# Designing a minibinder for a glutaredoxin domain

The target is a glutaredoxin domain-containing protein from Saccharomycetaceae.

Target sequence: MVSQETINHVKDLINEKDVFVASKSYCPYSKAALNTLFTELNVPTSKALVLQVNQLPEGSDIQDALLELTGQRTVPNIYIKGKHIGGNDDLQILKQSGKLEKLLEGILE

Starting binder sequence: GPPLPPEGTYDFEDTNHPPEVIAAVARRYGLTPEQVEDPEVFKRYLRMWMEREYLKIVERMRNQ

All structures and binding changes described here are computed predictions, not experimental observations.

## The binder's loop and third helix

The starting binder is the first reference. Its loop residue D11 forms a salt bridge with target K24, while Y54, in helix 3, rests against target P28, K31 and A32. What does D11->N/Y54->F do?

Result: Predicted binding is weaker, and the binder's placement becomes uncertain. Losing either the charge or the tyrosine hydroxyl could be responsible.

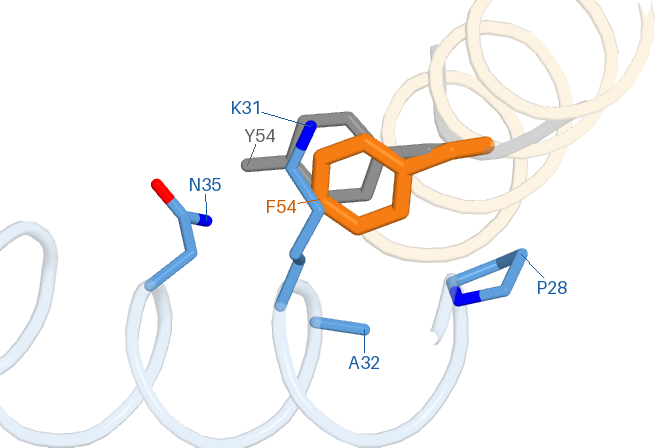
Y54->F overlaid on the reference pose by target P28, K31 and A32, with the old side chain gray, the new orange and the target blue. Dashes in these pictures mark polar contacts in a single prediction; only those that persist from model to model count as bonds in the text.

Binder loop residue D14 has no stable target contact. How does D14->N/Y54->A compare?

Result: Predicted affinity is much lower, with no reliable pose. Alanine probably leaves bare the target surface that the ring covered.

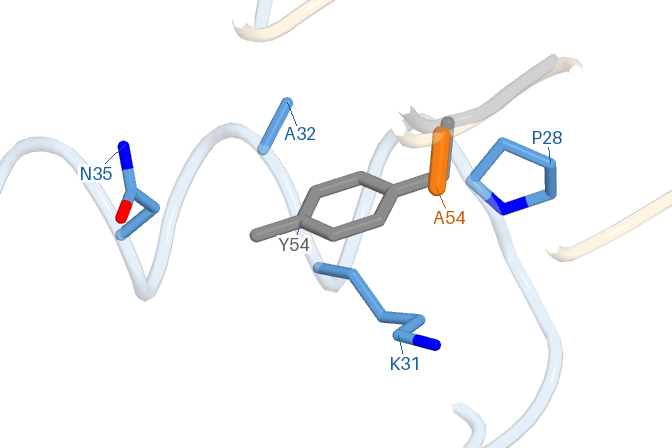
Y54->A overlaid near target P28, K31 and A32.

Binder E7, in the loop, lies against target Y29, G87, N88 and D89, and hydrogen-bonds to the backbone of the last two despite D89's like charge. Q64, at the binder's tip, grazes target Q96. What follows from E7->Q/Q64->M?

Result: The design scores far below the reference and cannot be placed confidently. Backbone NH groups at a helix start often favor a carboxylate, which glutamine may imitate poorly.

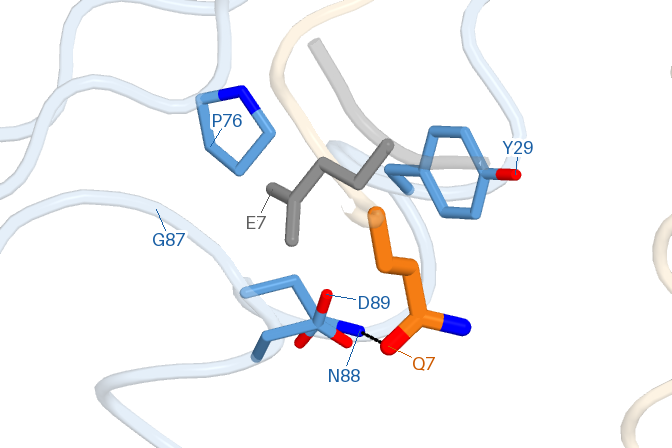
E7->Q beside target Y29, G87, N88 and D89.

Binder E13, next to D14 in the loop, lightly touches target Y26 and N54. How does E13->Q/D14->F fare?

Result: Predicted binding is much weaker and the pose unresolved. The sparse original contacts do not explain this, though removing two acids near target K24 may matter.

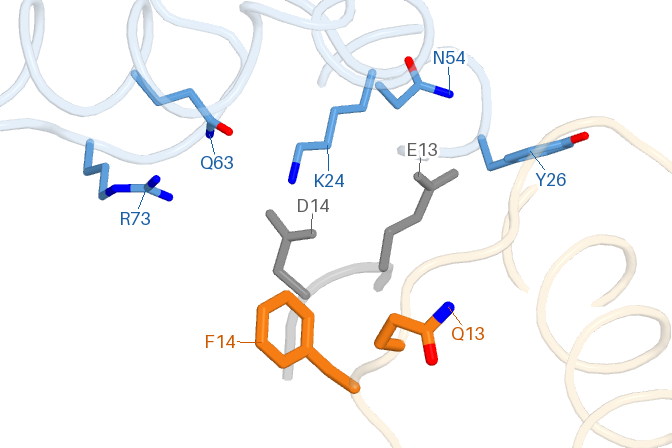
E13->Q/D14->F overlaid near target K24, Y26 and R73.

In the binder's loop, P6 brushes target Y29 and G8 brushes target T74. What is the effect of P6->G/G8->L?

Result: The pair is predicted to weaken binding greatly, leaving the placement in doubt. Glycine adds flexibility and leucine restricts it, so the loop around binder E7 may change shape.

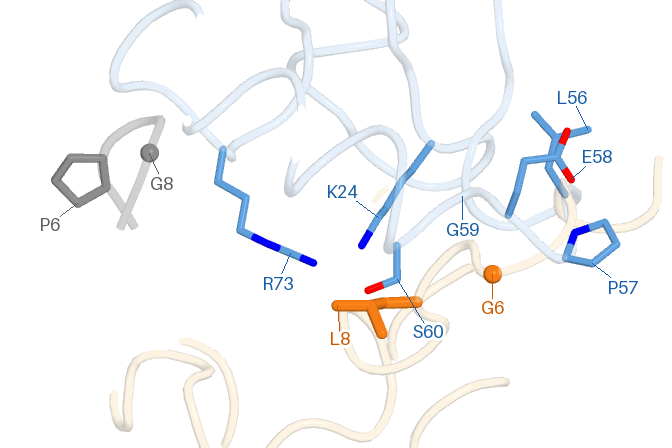
P6->G/G8->L overlaid near target K24, E58 and R73.

Binder E51, in helix 3, makes a salt bridge with target K31. What happens when it changes along with the backbone-binding E7, in E7->V/E51->D?

Result: This design is far inferior by the score, with no dependable pose. Valine's side chain cannot hydrogen-bond, and the shorter aspartate may fall short of the lysine.

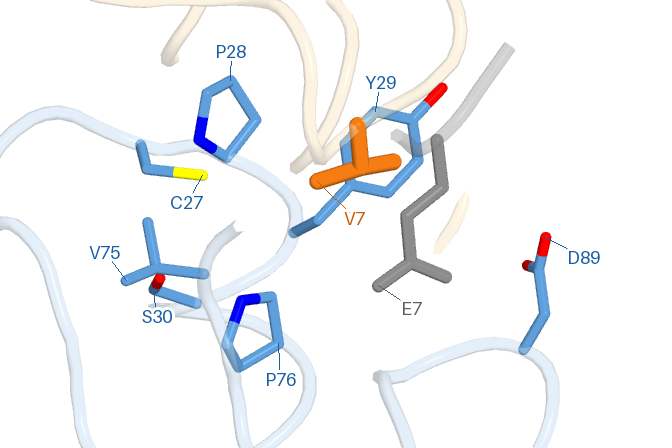
E7->V overlaid near target Y29, P76 and D89.

Return to binder D11, paired with target K24, and Y54, beside target P28. How does D11->S/Y54->F do?

Result: Predicted affinity is much lower, and the pose is uncertain. The same phenylalanine cost less alongside N11, suggesting that asparagine replaces the aspartate better than serine does.

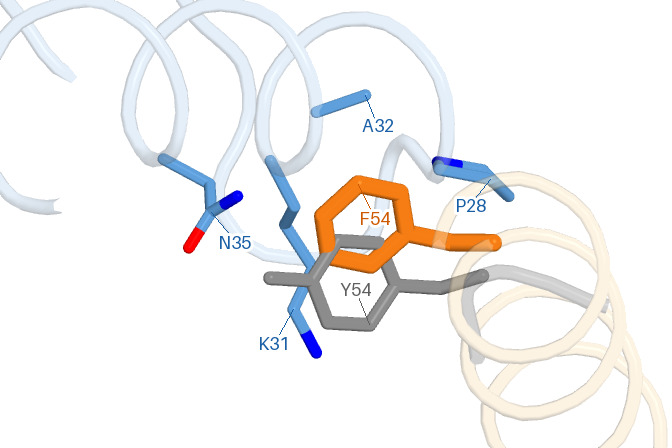
Y54->F overlaid beside target P28, K31, A32 and N35.

Binder P5 hydrogen-bonds through its backbone to target Y29, while D14 has no fixed partner. What comes of P5->Y/D14->E?

Result: The design scores far below the reference, without a trustworthy placement. Proline's rigidity may be what positions that backbone, although the longer acid could also contribute.

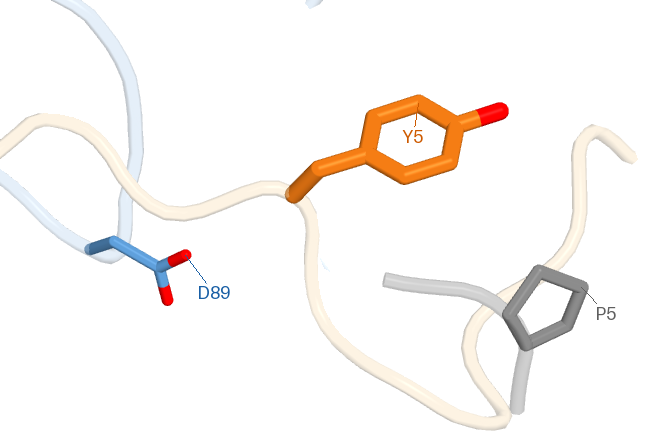
P5->Y overlaid near target D89.

## Around target K24, Y26 and Y29

Binder E13 only skims target Y26 and N54, and R44, in helix 3, makes no lasting target contact. What does E13->D/R44->E do?

Result: Predicted binding is stronger, and this design becomes the reference. D13 lightly touches target K24 and Y26, while E44 still has no steady partner. Nearby, binder D11 gains a backbone hydrogen bond to target K24 and a salt bridge with target R73, and binder F12 gains a backbone hydrogen bond to target Y26. The shorter acid may let the loop settle closer, or the added negative charge may suit this basic patch. Neither mutation can be credited alone.

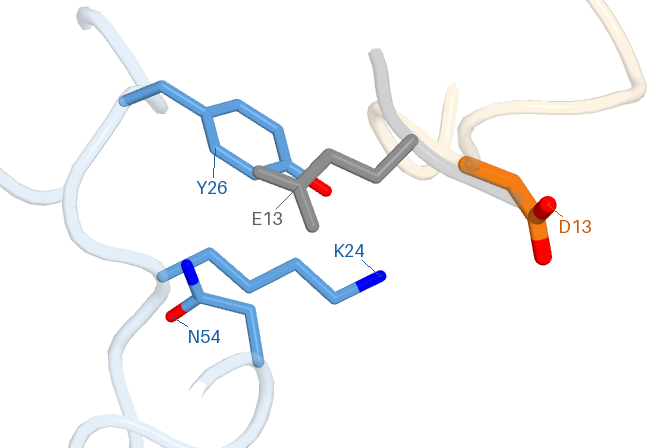
E13->D beside target K24, Y26 and N54.

Binder E7 still bonds to the backbone of target N88 and D89. M61, in helix 3, loosely touches target A32, N35, T36, E40 and Q92. How does E7->I/M61->R compare?

Result: Predicted affinity is far lower, with no clear pose. Isoleucine gives up the side-chain hydrogen bonds, and arginine's separate effect is unknown.

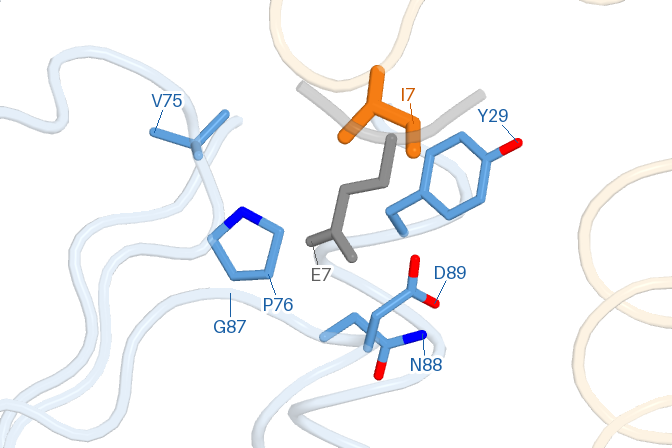
E7->I beside target Y29, G87, N88 and D89.

Besides its backbone bond, binder F12 nestles against target Y26, C27, P28 and Y29. Binder R47, in helix 3, leans on target Y26. What follows from F12->K/R47->G?

Result: These mutations are predicted to weaken binding sharply, and the placement is unreliable. Lysine probably suits this largely nonpolar patch poorly, while glycine removes a contact and may loosen the helix.

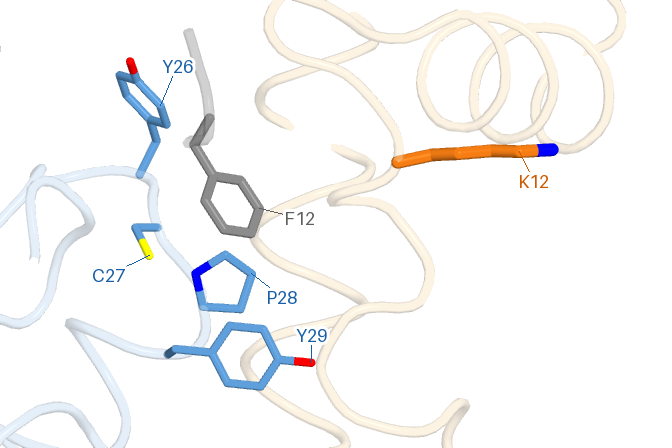
F12->K overlaid near target Y26, C27, P28 and Y29.

Binder P6 grazes target Y29, and E7 reaches the backbone of target N88 and D89. How does P6->I/E7->L fare?

Result: The design is far inferior by the score, its pose undetermined. Leucine offers bulk but no side-chain acceptor, which this site appears to need.

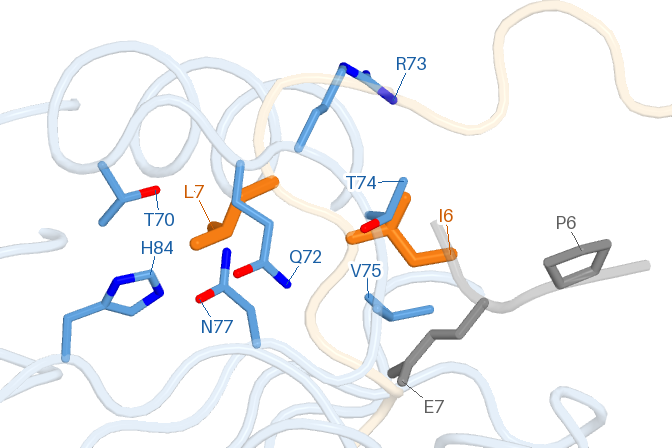
P6->I/E7->L overlaid near target R73, T74 and V75.

Binder D14 now brushes target Y26, and Y54 still covers target P28, K31 and A32. What is the effect of D14->S/Y54->H?

Result: Predicted binding is much weaker, with an uncertain placement. The smaller, more polar ring may cover that surface less well, though the lost acid could matter too.

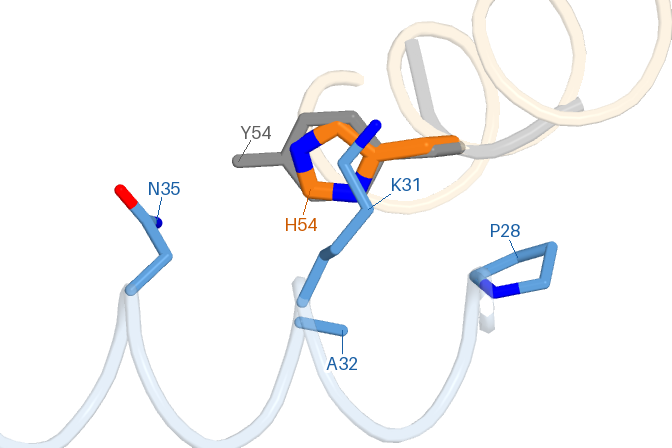
Y54->H beside target P28, K31 and A32.

Binder M50, in helix 3, sits against target Y26 and P28, while E7 keeps its bonds to target N88 and D89. What comes of E7->Q/M50->Y?

Result: It scores far below the reference and has no convincing pose. Both designs with Q7 fare badly, casting suspicion on the lost carboxylate, but tyrosine might also crowd the interface.

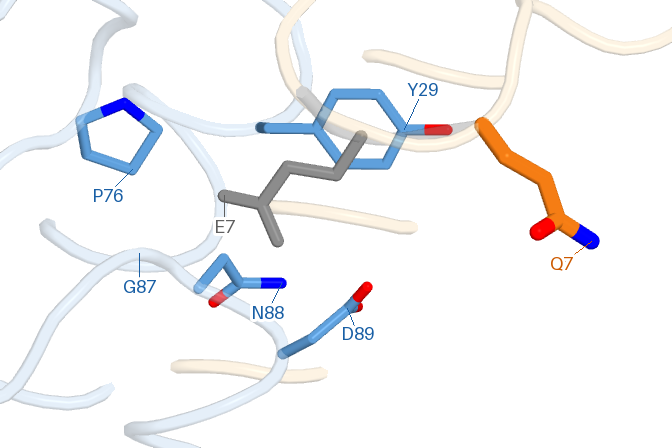
E7->Q overlaid near target Y29, N88 and D89.

## Around target N88, D89 and Q92

Binder P6 makes only glancing contact with target Y29, as M61 does with target A32, N35, T36, E40 and Q92. What does P6->A/M61->Q do?

Result: Predicted affinity is higher, so both mutations join D13 and E44 in a new reference. A6 still only grazes target Y29, but Q61 hydrogen-bonds to target N88 and Q92 and rests against the latter. An amide can both donate and accept hydrogen bonds, a plausible advantage here, although its effect is not isolated.

Elsewhere, binder D13 gains a hydrogen bond to target Y26, and binder I57 meets target A32. The bonds that binder D11 and F12 acquired with the previous reference are lost.

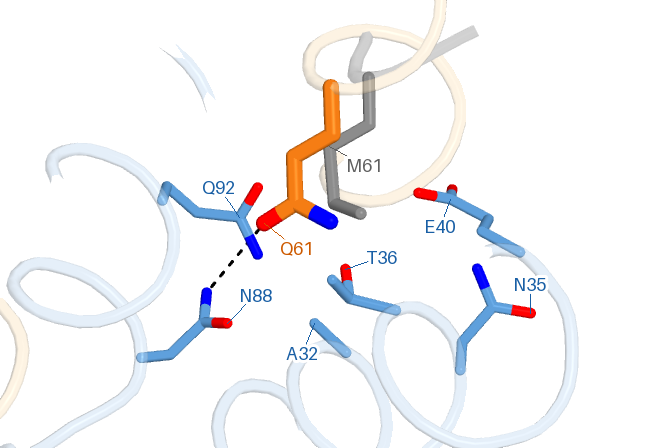
M61->Q beside target T36, N88 and Q92.

Binder D13 now forms a salt bridge with target K24 alongside its bond to target Y26. Binder E7 has added a backbone bond to target Y29. How does E7->I/D13->E compare?

Result: Predicted binding is far weaker, and no pose is well supported. Earlier references tolerated E13, so isoleucine is the likelier cause.

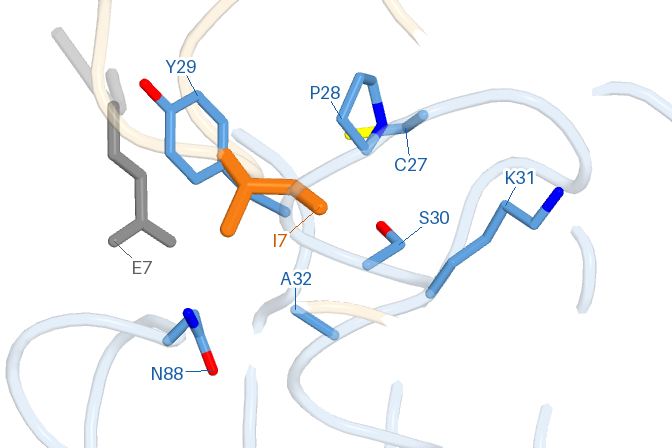
E7->I overlaid near target P28, Y29 and N88.

Binder G8 lightly touches target T74, and Q61 hydrogen-bonds to target N88 and Q92. What follows from G8->E/Q61->L?

Result: The design scores far below the reference. L61 still contacts target Q92 but makes neither hydrogen bond, and E8 brings a like charge close to target D89. Binder F12 regains its bond to target Y26, while binder E7 loses its bond to target Y29 and I57 leaves target A32. Repulsion and lost polar pairing probably both contribute.

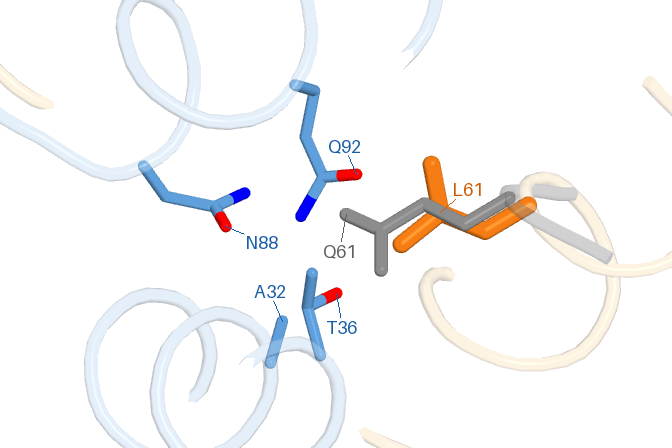
Q61->L beside target A32, N88 and Q92.

Binder P5 bonds through its backbone to target Y29, and Q61 pairs with target N88 and Q92. How does P5->M/Q61->I fare?

Result: The mutations are predicted to weaken binding greatly, leaving the pose unsettled. Methionine may relax the loop, and isoleucine cannot replace the amide's hydrogen bonds.

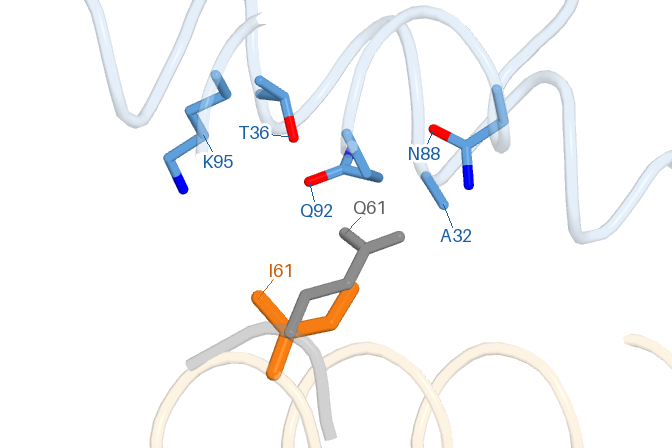
Q61->I overlaid near target T36, N88 and Q92.

Within helix 3, binder E51 pairs with target K31 and Q61 with target N88 and Q92. What is the effect of E51->P/Q61->R?

Result: Predicted affinity is much lower, with no reliable placement. Proline removes the salt bridge and probably distorts the helix, obscuring whatever arginine does.

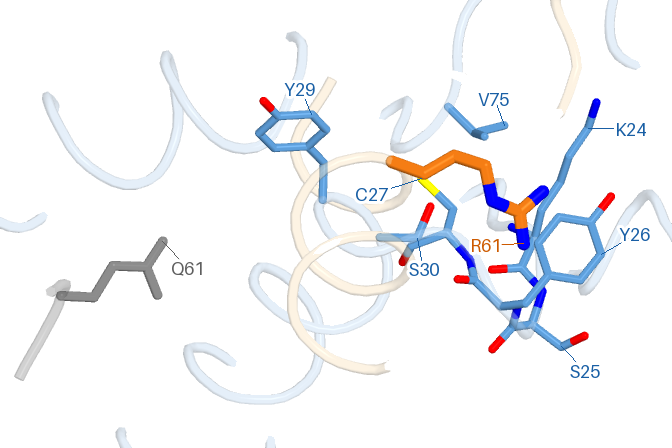
Q61->R overlaid near target K24, Y26 and Y29.

## What this target wants

The best design carries P6->A/E13->D/R44->E/M61->Q. Its predicted binding is much stronger than the starting binder's, and its interface is modelled with confidence.

Final binder sequence: GPPLPAEGTYDFDDTNHPPEVIAAVARRYGLTPEQVEDPEVFKEYLRMWMEREYLKIVERQRNQ

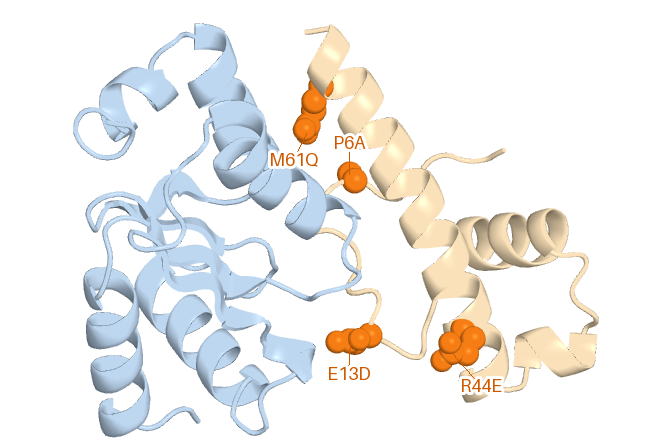
The final complex, with the target pale blue, the binder pale orange and side chains that differ from the start as orange spheres.

The predictions favor a nonpolar center around target Y26, P28, Y29 and A32, covered by binder L4, F12, M50, Y54 and I57. Binder R47 adds contact with target Y26, and V58 with target N35.

Around that center, they favor well-matched polar groups. Binder E7 offers a carboxylate to the backbone of target N88 and D89, and every design replacing it scores far lower. Acids at binder positions 11 and 13 meet target K24, and E51 meets target K31. The amides of binder Q61 and Q64 bond to the target's N88/Q92 pair and Q96, respectively.

The predictions disfavor neutral residues at binder position 7, smaller rings or alanine at 54, proline within helix 3, and an extra acid at 8, near target D89. They also favor keeping binder P5 and G8, perhaps for loop shape. Because mutations come in pairs, these preferences for individual positions remain inferences.